The target, an MBL fold metallo-hydrolase from Actinomycetes (possibly one domain of it): MPAVGYRIEADGLTIAYTGDTAWTDELVELARNADIFICEATWCSNEEGTPPDMHLTGYEAGKAATLAGVKKLVLTHIPPYADGEEALGAAKSTFTGDVELAYLGMELGG

The starting design, a 77-residue minibinder: QRDALLRFVRRTIAAVRRVLAREGIRLSEPTTVRIDPRRGRVSVEIDGARRRLRFPRSFDPGVSDDSDGVTVEVIPL

Predicted starting complex, target first:
């Protein structure tokens, strides 16, 4: 299945959203200067990700947010058996802006 | 307010996906969907070509009447 991102512009607000994706430089362009970047972090704090070509770590979500210059990062797609705080910590190690876990975002890519 | 924003995003993406699927437009194609609430219209641009679509009854982006509308870029990653 091809990975897809969405860039939504409404009322002066820019929101970027990823569906399931591995790292690609297009993440930076998708999210560039977004007010809110909603990004999957399925691999949480697993530094290499497994399998690395299917999903992002929290480190990668934070890296994309930093390179894109987003105002706020929202992490999604955390597996129910995983510790979302590990994903949050990983993203905060690469992004110094506001980061939070989505409690509504498990099915946004649908 | 945060919950309202996330619900707006979820509804908007779902509606865009339903419209594109109904029209046979694959998500793997770079696509721009523009919603003009003042005209009640949806338009889609693929490869620089604009197509007009009927506004789905279930599509509710939560856009104010005095806004410039909603633009959604669908970007293959």
């Amino acid at each position: 299945m091809p990975a897809v991102g969405y860039r939504i512009e409404a009322d002066g607000l820019t929101i970027a959203y990823t569906g399931d994706t591995a790292w690609t430089d297009e993440l930076v362009e998708l999210a560039r200067n977004a007010d809110i970047f909603i990004c999957e972090a399925t691999w949480c704090s697993n530094e290499e990700g497994t399998p690395p070509d299917m999903h992002l770590t929290g480190y990668e979500a934070g890296k994309a947010a930093t390179l894109a210059g987003v105002k706020k990062l929202v992490l999604t797609h955390i597996p129910p058996y995983a510790d979302g705080e590990e994903a949050l910590g990983a993203a905060k190690s690469t992004f110094t802006g506001d980061v939070e876990l989505a409690y509504l975002g498990m099915e946004l890519g649908g | 307010q945060r919950d309202a924003l996330l619900r707006f995003v979820r509804r908007t993406i779902a509606a865009v996906r339903r419209v594109l699927a109904r029209e046979g437009i694959r998500l793997s194609e770079p696509t721009t969907v523009r919603i003009d609430p003042r005209r009640g219209r949806v338009s889609v641009e693929i490869d620089g070509a604009r197509r007009r679509l009927r506004f789905p009854r279930s599509f509710d982006p939560g856009v104010s009447d005095d806004s410039d509308g909603v633009t959604v870029e669908v970007i293959p990653l």

The site had two parts. The binder's fourth strand paired, backbone to backbone, with the target stretch from Ala3 to Glu9, and the binder's terminal Leu77 rested against target Thr21, Thr24 and Glu26. Alongside, the binder's first helix covered a hydrophobic face that included target Tyr6, Ile8, Ile15, Tyr17 and Ile38. Every structure and binding effect described here was predicted by computation, not measured.

The first candidate, Val44Ile + Glu73Thr + Leu77Tyr, was predicted to bind more tightly and became the parent sequence, the base for further replacements. Binder Tyr77 kept the leucine's contacts, reached target Leu27 and hydrogen-bonded to the backbone of target Thr18. A ring tipped with a hydroxyl seemed to suit this pocket, though its effect was not isolated. Binder Thr73 kept the backbone bond to target Arg7 but lost the packing, and Ile44, in the binder's second strand, made no lasting target contact.

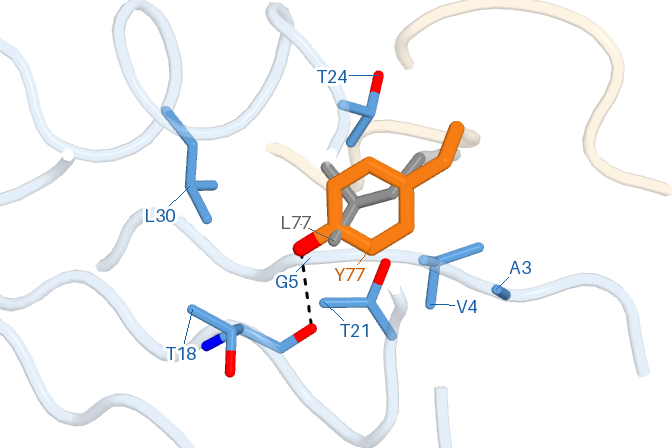
Leu77Tyr near target Ala3, Thr18, Thr21 and Thr24, with the old side chain gray, the new one orange and the target blue. The close-ups each come from a single predicted structure, whose polar contacts are dashed; the text counts only contacts that most of the models share.

With Leu5Phe + Phe8Val + Arg10Val, all in the first helix, predicted affinity fell sharply. Binder Phe5 lay against target Ala10, Leu13 and Ile15 but left Ile36, while binder Val10 still met target Leu108. The small Val8 lost the phenylalanine's hold on target Ile8 and Ile15, plausibly leaving that face less well covered.

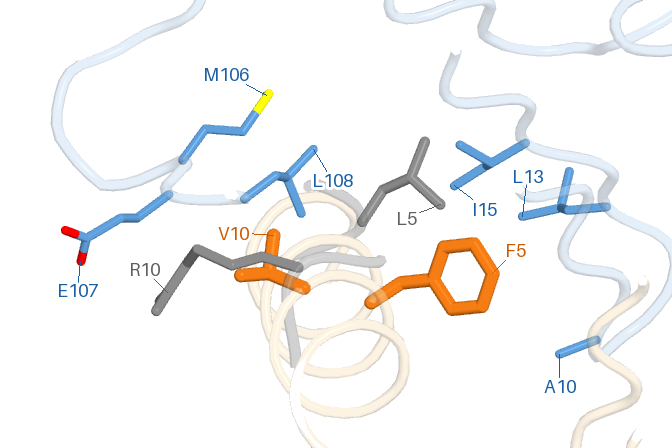
Leu5Phe and Arg10Val near target Leu13, Ile15 and Leu108, with the old binder laid onto the new pose.

Ser67Lys + Asp68Arg + Val72Ile left the modelled interaction about the same and was not kept. In the binder's loop, Lys67 settled against target Asp11 and Arg68 only grazed it, so the added positive charges formed no salt bridge. On the strand, Ile72 touched target Ile8 as valine had.

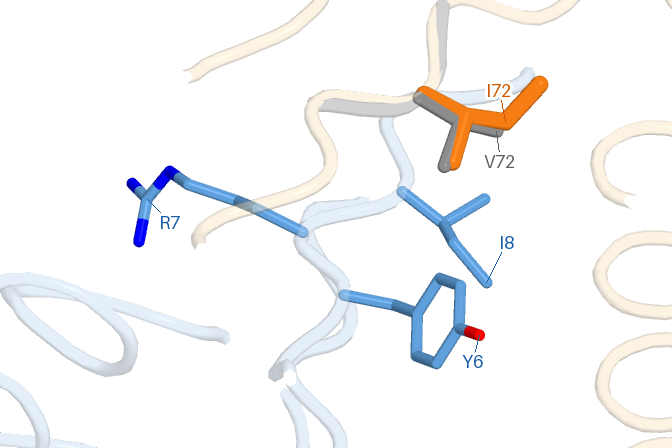
Val72Ile beside target Tyr6, Arg7 and Ile8.

Phe8Asp + Val9Thr + Tyr77Phe was predicted to bind more weakly. Both helix replacements brought polar groups to a greasy surface: binder Asp8 lost contact, and Thr9 only brushed target Ile8, Ile15 and Ile38, where valine had packed. Binder Phe77 stayed in the terminal pocket but had no hydroxyl to offer target Thr18. Any of these could have contributed.

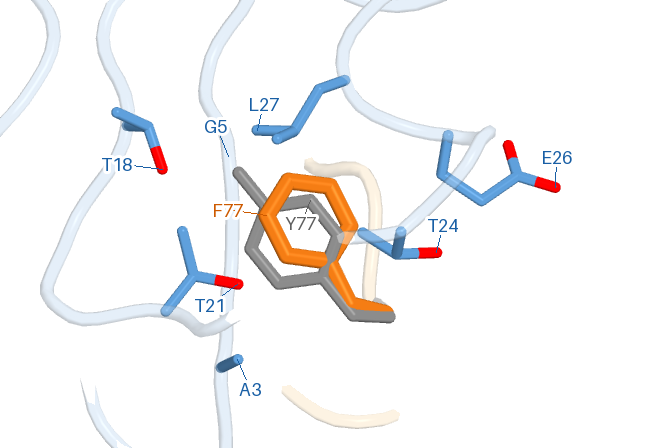
Tyr77Phe among target Thr18, Thr21, Thr24 and Leu27.

The modelled interaction became much weaker with Ile13Trp + Thr71Trp + Thr73Trp. In the parent sequence, helix residue Ile13 sat against target Tyr6 and Tyr17, and the two strand threonines paired with target Glu9 and Arg7. The candidate could not be placed reliably on the target, so crowding by the bulky tryptophans was only a guess.

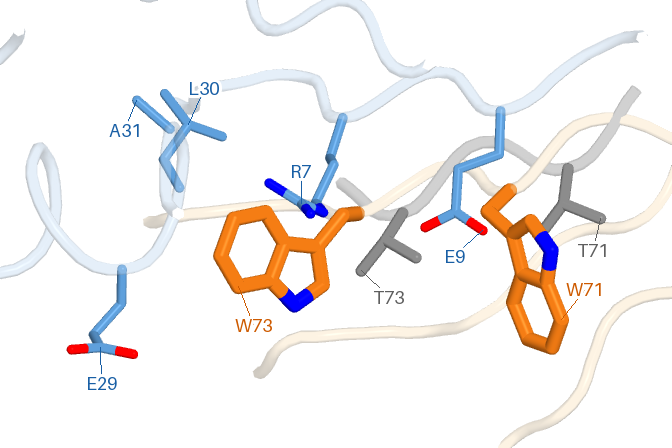
Thr73Trp and Thr71Trp near target Arg7, Glu9 and Leu30, with the candidate laid onto the earlier design's pose.

Phe8Leu + Val9Met + Arg10Ala lowered predicted affinity steeply. Binder Met9 preserved the valine's contacts, but Leu8 no longer held target Ile8 and Ile15, and Ala10 scarcely reached target Leu108. Leucine had lost the same packing as valine and aspartate, suggesting that binder position 8 needed the ring's reach as well as hydrophobicity.

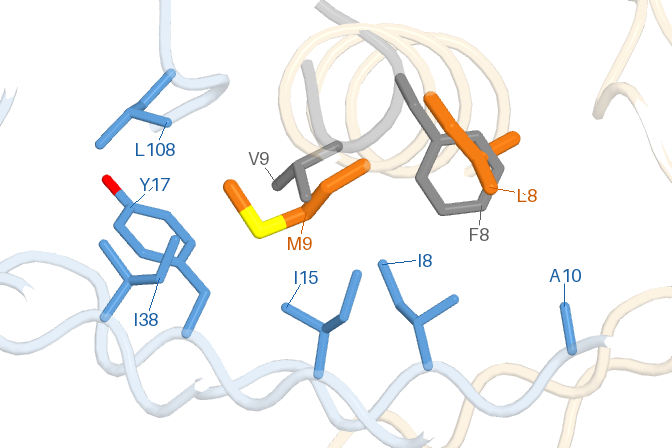
Val9Met and Phe8Leu facing target Ile8, Ile15 and Ile38.

For Ile13Glu + Asp68His + Val72Tyr, the prediction was far weaker binding. No dependable arrangement of the complex emerged, leaving the new contacts unknown. Binder Glu13 may have forced a charge against target Tyr6 and Tyr17, and binder Tyr72 may have been too large for the valine's place on target Ile8. The replaced loop aspartate had made little contact.

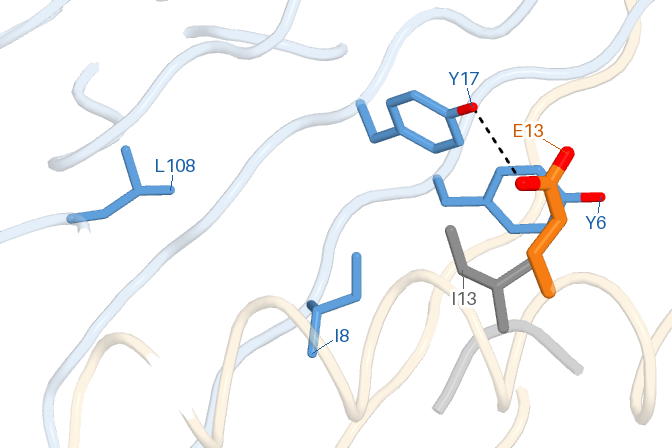
Ile13Glu with target Tyr6, Ile8, Tyr17 and Leu108.

With Arg17Glu + Leu27Pro + Ser58Asp, predicted affinity rose, and this candidate became the parent sequence. On the binder's helix, Glu17 hydrogen-bonded to target Tyr6 as arginine had, but dropped the contact with target Met1. In the binder's loops, Pro27 gave up a faint touch on target Pro2 and Val4, and position 58 stayed out of the interface. The contacts did not explain the gain.

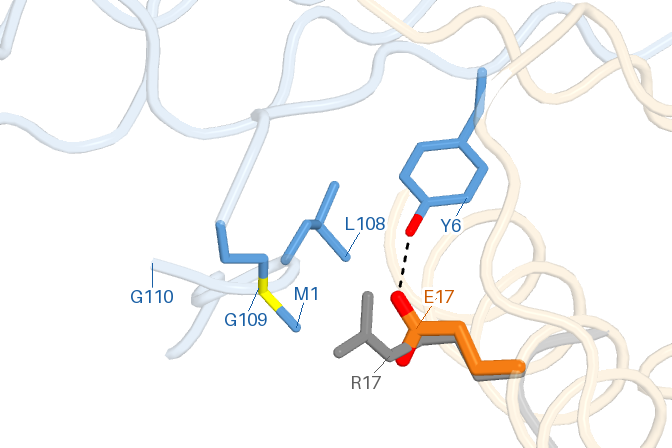
Arg17Glu near target Met1, Tyr6 and Leu108.

Val70Ile + Ile75Leu + Pro76Ala, all on the fourth strand, weakened the modelled interaction. Binder Leu75 kept the backbone bond to target Gly5 and the contact with target Leu30. However, Ile70 sat more loosely on target Ala10 than valine had, and binder Val74 lost target Val4. Removing the proline may also have made the strand's end more flexible.

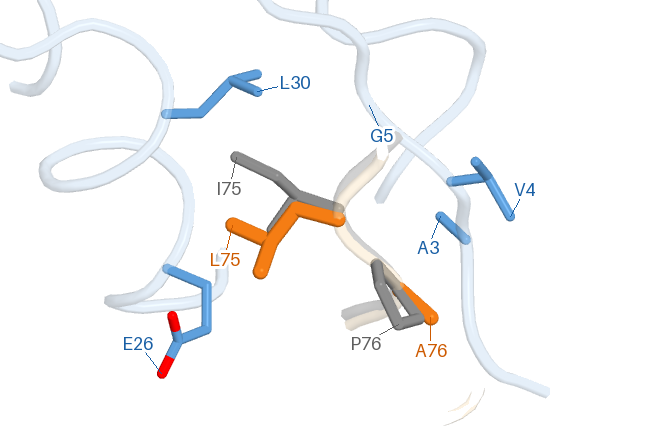
Ile75Leu and Pro76Ala beside target Val4, Gly5 and Leu30.

Predicted affinity hardly moved with Arg2Met + Arg26Glu + Pro76Gln, and the parent sequence stayed. Binder Met2 gave up a salt bridge to target Glu100, but escaped the like charge of target Lys72 and packed against the target's Val74 and Glu100. Binder Gln76 gained packing on target Pro2 and Val4, while loop residue Glu26 lost a marginal contact. Gains and losses may have cancelled.

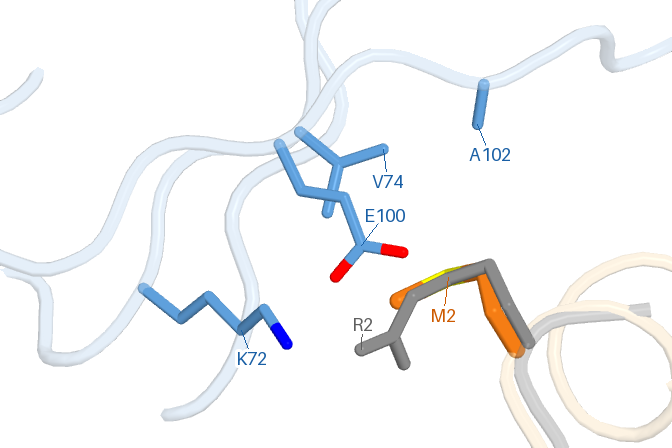
Arg2Met near target Lys72, Val74, Glu100 and Ala102.

Val9Leu + Arg10Met + Val74Asn was predicted to bind much more weakly. Binder Leu9 kept target Ile8 but exchanged Ile15 and Ile38 for Tyr17. Binder Met10 let go of target Leu108, and binder Phe8 lost target Ile15. On the strand, Asn74 still met target Val4 and Tyr6, though burying a polar amide there was probably costly.

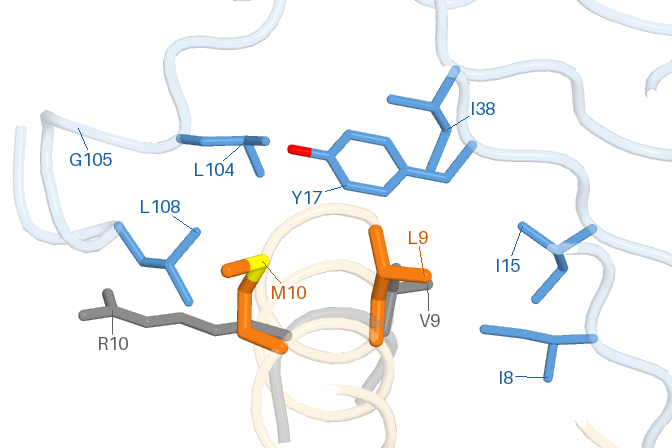
Val9Leu and Arg10Met facing target Ile8, Tyr17, Ile38 and Leu108.

Leu6Val + Gly69Lys + Val72Arg brought a large fall in predicted affinity. The binder shifted, with Arg72 lying on target Val4 and Tyr6 and leaving Ile8. Loop residue Lys69 took over the backbone bond to target Glu9, and binder Thr71 and Thr73 lost their strand pairing. Binder position 6 made little contact before or after, so the disturbed strand seemed the likelier cause.

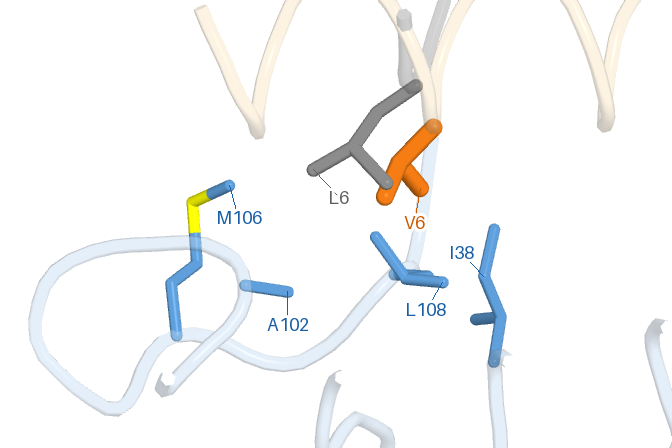
Leu6Val near target Ile38, Ala102 and Met106.

The modelled interaction got weaker with Arg2Val + Leu6Val + Val70Leu. Binder Val2 traded the salt bridge for packing on target Val74 and Ala102, Val6 now met target Ile38 and Leu104, and Leu70 kept target Ala10. Meanwhile, binder Phe8 came off target Ile8 and Ile15. The new contacts at the helix's start apparently did not repay those losses.

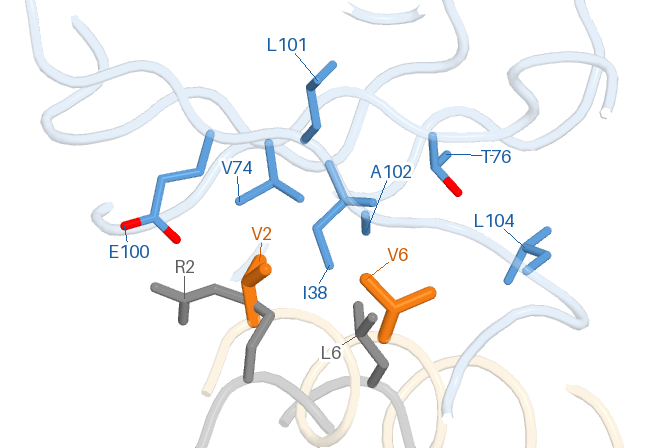
Leu6Val and Arg2Val among target Ile38, Val74, Glu100 and Leu104.

Leu5Ser + Leu6Tyr + Tyr77Lys reduced predicted affinity. In a shifted pose, binder Tyr6 gained packing around target Ile38 and Tyr103 and a hydrogen bond to target Thr76. But Ser5 left target Ile36, and the binder lost its Arg2 salt bridge and Phe8 packing. Binder Lys77 bonded to the backbone of target Asp20 instead of Thr18 and no longer reached target Leu27, perhaps because its charge disfavored burial.

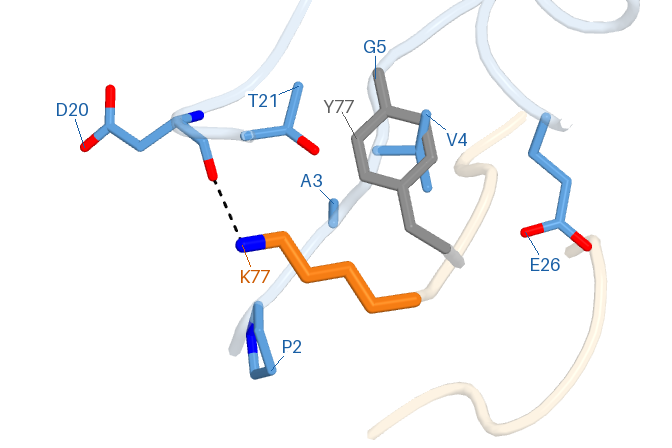
Tyr77Lys near target Pro2, Ala3, Asp20 and Thr21.

Ile13Phe + Val72Ile + Tyr77Met made the modelled interaction far weaker. Binder Phe13 added target Ile8 to its contacts, while binder Ile72 lost target Tyr6 and binder Phe8 lost target Ile15. Met77 occupied the terminal pocket without the bond to target Thr18. Val72Ile had appeared in a neutral candidate earlier, which pointed tentatively to the other two replacements.

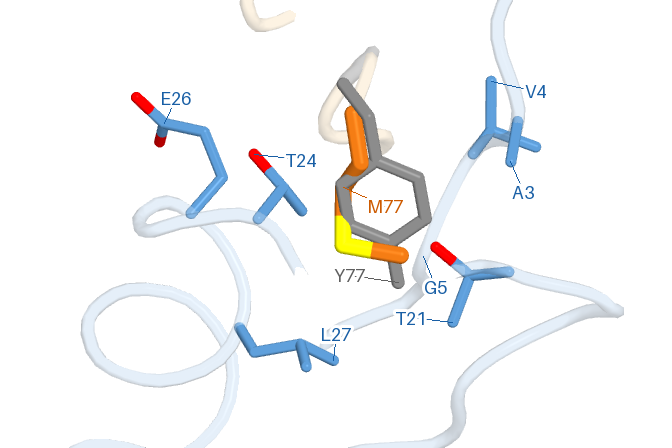
Tyr77Met among target Thr21, Thr24, Glu26 and Leu27.

Arg2Gln + Arg10Lys + Tyr77Ile was predicted to bind more weakly. Binder Gln2 replaced the salt bridge with hydrogen bonds to target Glu100 and the Leu101 backbone. Lys10 kept the arginine's charge but lost target Leu108. The shorter Ile77 missed target Thr18, Thr24 and Leu27, probably leaving the pocket underfilled.

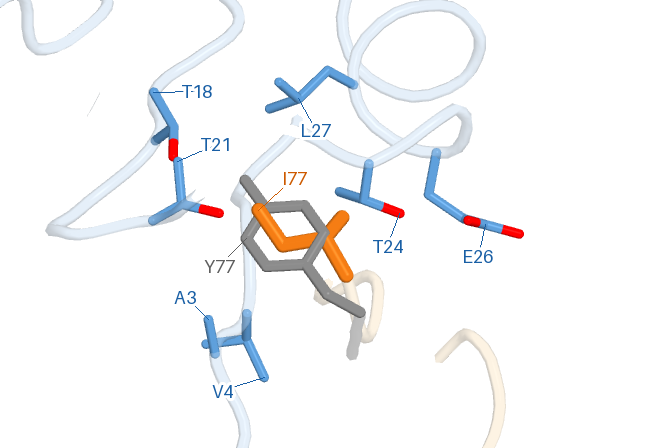
Tyr77Ile with target Ala3, Thr18, Thr21 and Glu26.

With Thr73Glu + Pro76Ala + Tyr77Leu, predicted affinity fell. Binder Glu73 still paired with target Arg7, and Ala76 remained peripheral. Leu77 touched the same pocket walls as tyrosine but could not bond to target Thr18, and binder Val74 lost target Val4. This fitted a role for the hydroxyl, although Pro76Ala had also featured in an earlier setback.

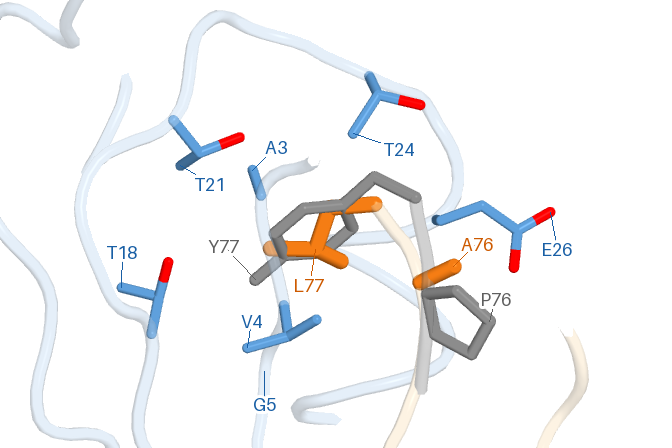
Tyr77Leu and Pro76Ala near target Ala3, Val4, Thr18 and Glu26.

The best design overall carried Val44Ile + Glu73Thr + Leu77Tyr and Arg17Glu + Leu27Pro + Ser58Asp. It had a confidently modelled interface and was predicted to bind far more tightly than the start.

Its sequence: QRDALLRFVRRTIAAVERVLAREGIRPSEPTTVRIDPRRGRVSIEIDGARRRLRFPRDFDPGVSDDSDGVTVTVIPY

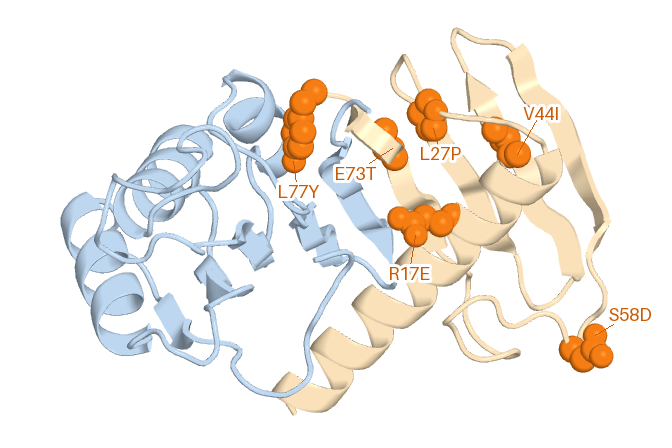
The whole final complex, with the target pale blue, the binder pale orange and side chains that differ from the start as orange spheres.

Because replacements always came in groups, the lessons for single positions were inferences. The predictions favored a binder strand paired with the target through the backbones of positions 71, 73 and 75, with compact valines at 70, 72 and 74. At binder position 77 they favored tyrosine, the only residue tried that both filled the pocket and bonded to target Thr18.

On the binder's helix, they favored an aromatic Phe8, a small hydrophobic Val9 and a branched Ile13 over the target's isoleucines and tyrosines, supported by Leu5, by Arg10 against target Leu108 and by a hydrogen-bonding residue at 17 for target Tyr6. Binder position 2 and loop positions 67 and 68 appeared more tolerant. The predictions went against polar or oversized side chains on the hydrophobic face, smaller ones at position 8, and new contacts gained at the expense of the strand pairing or the packing of Phe8.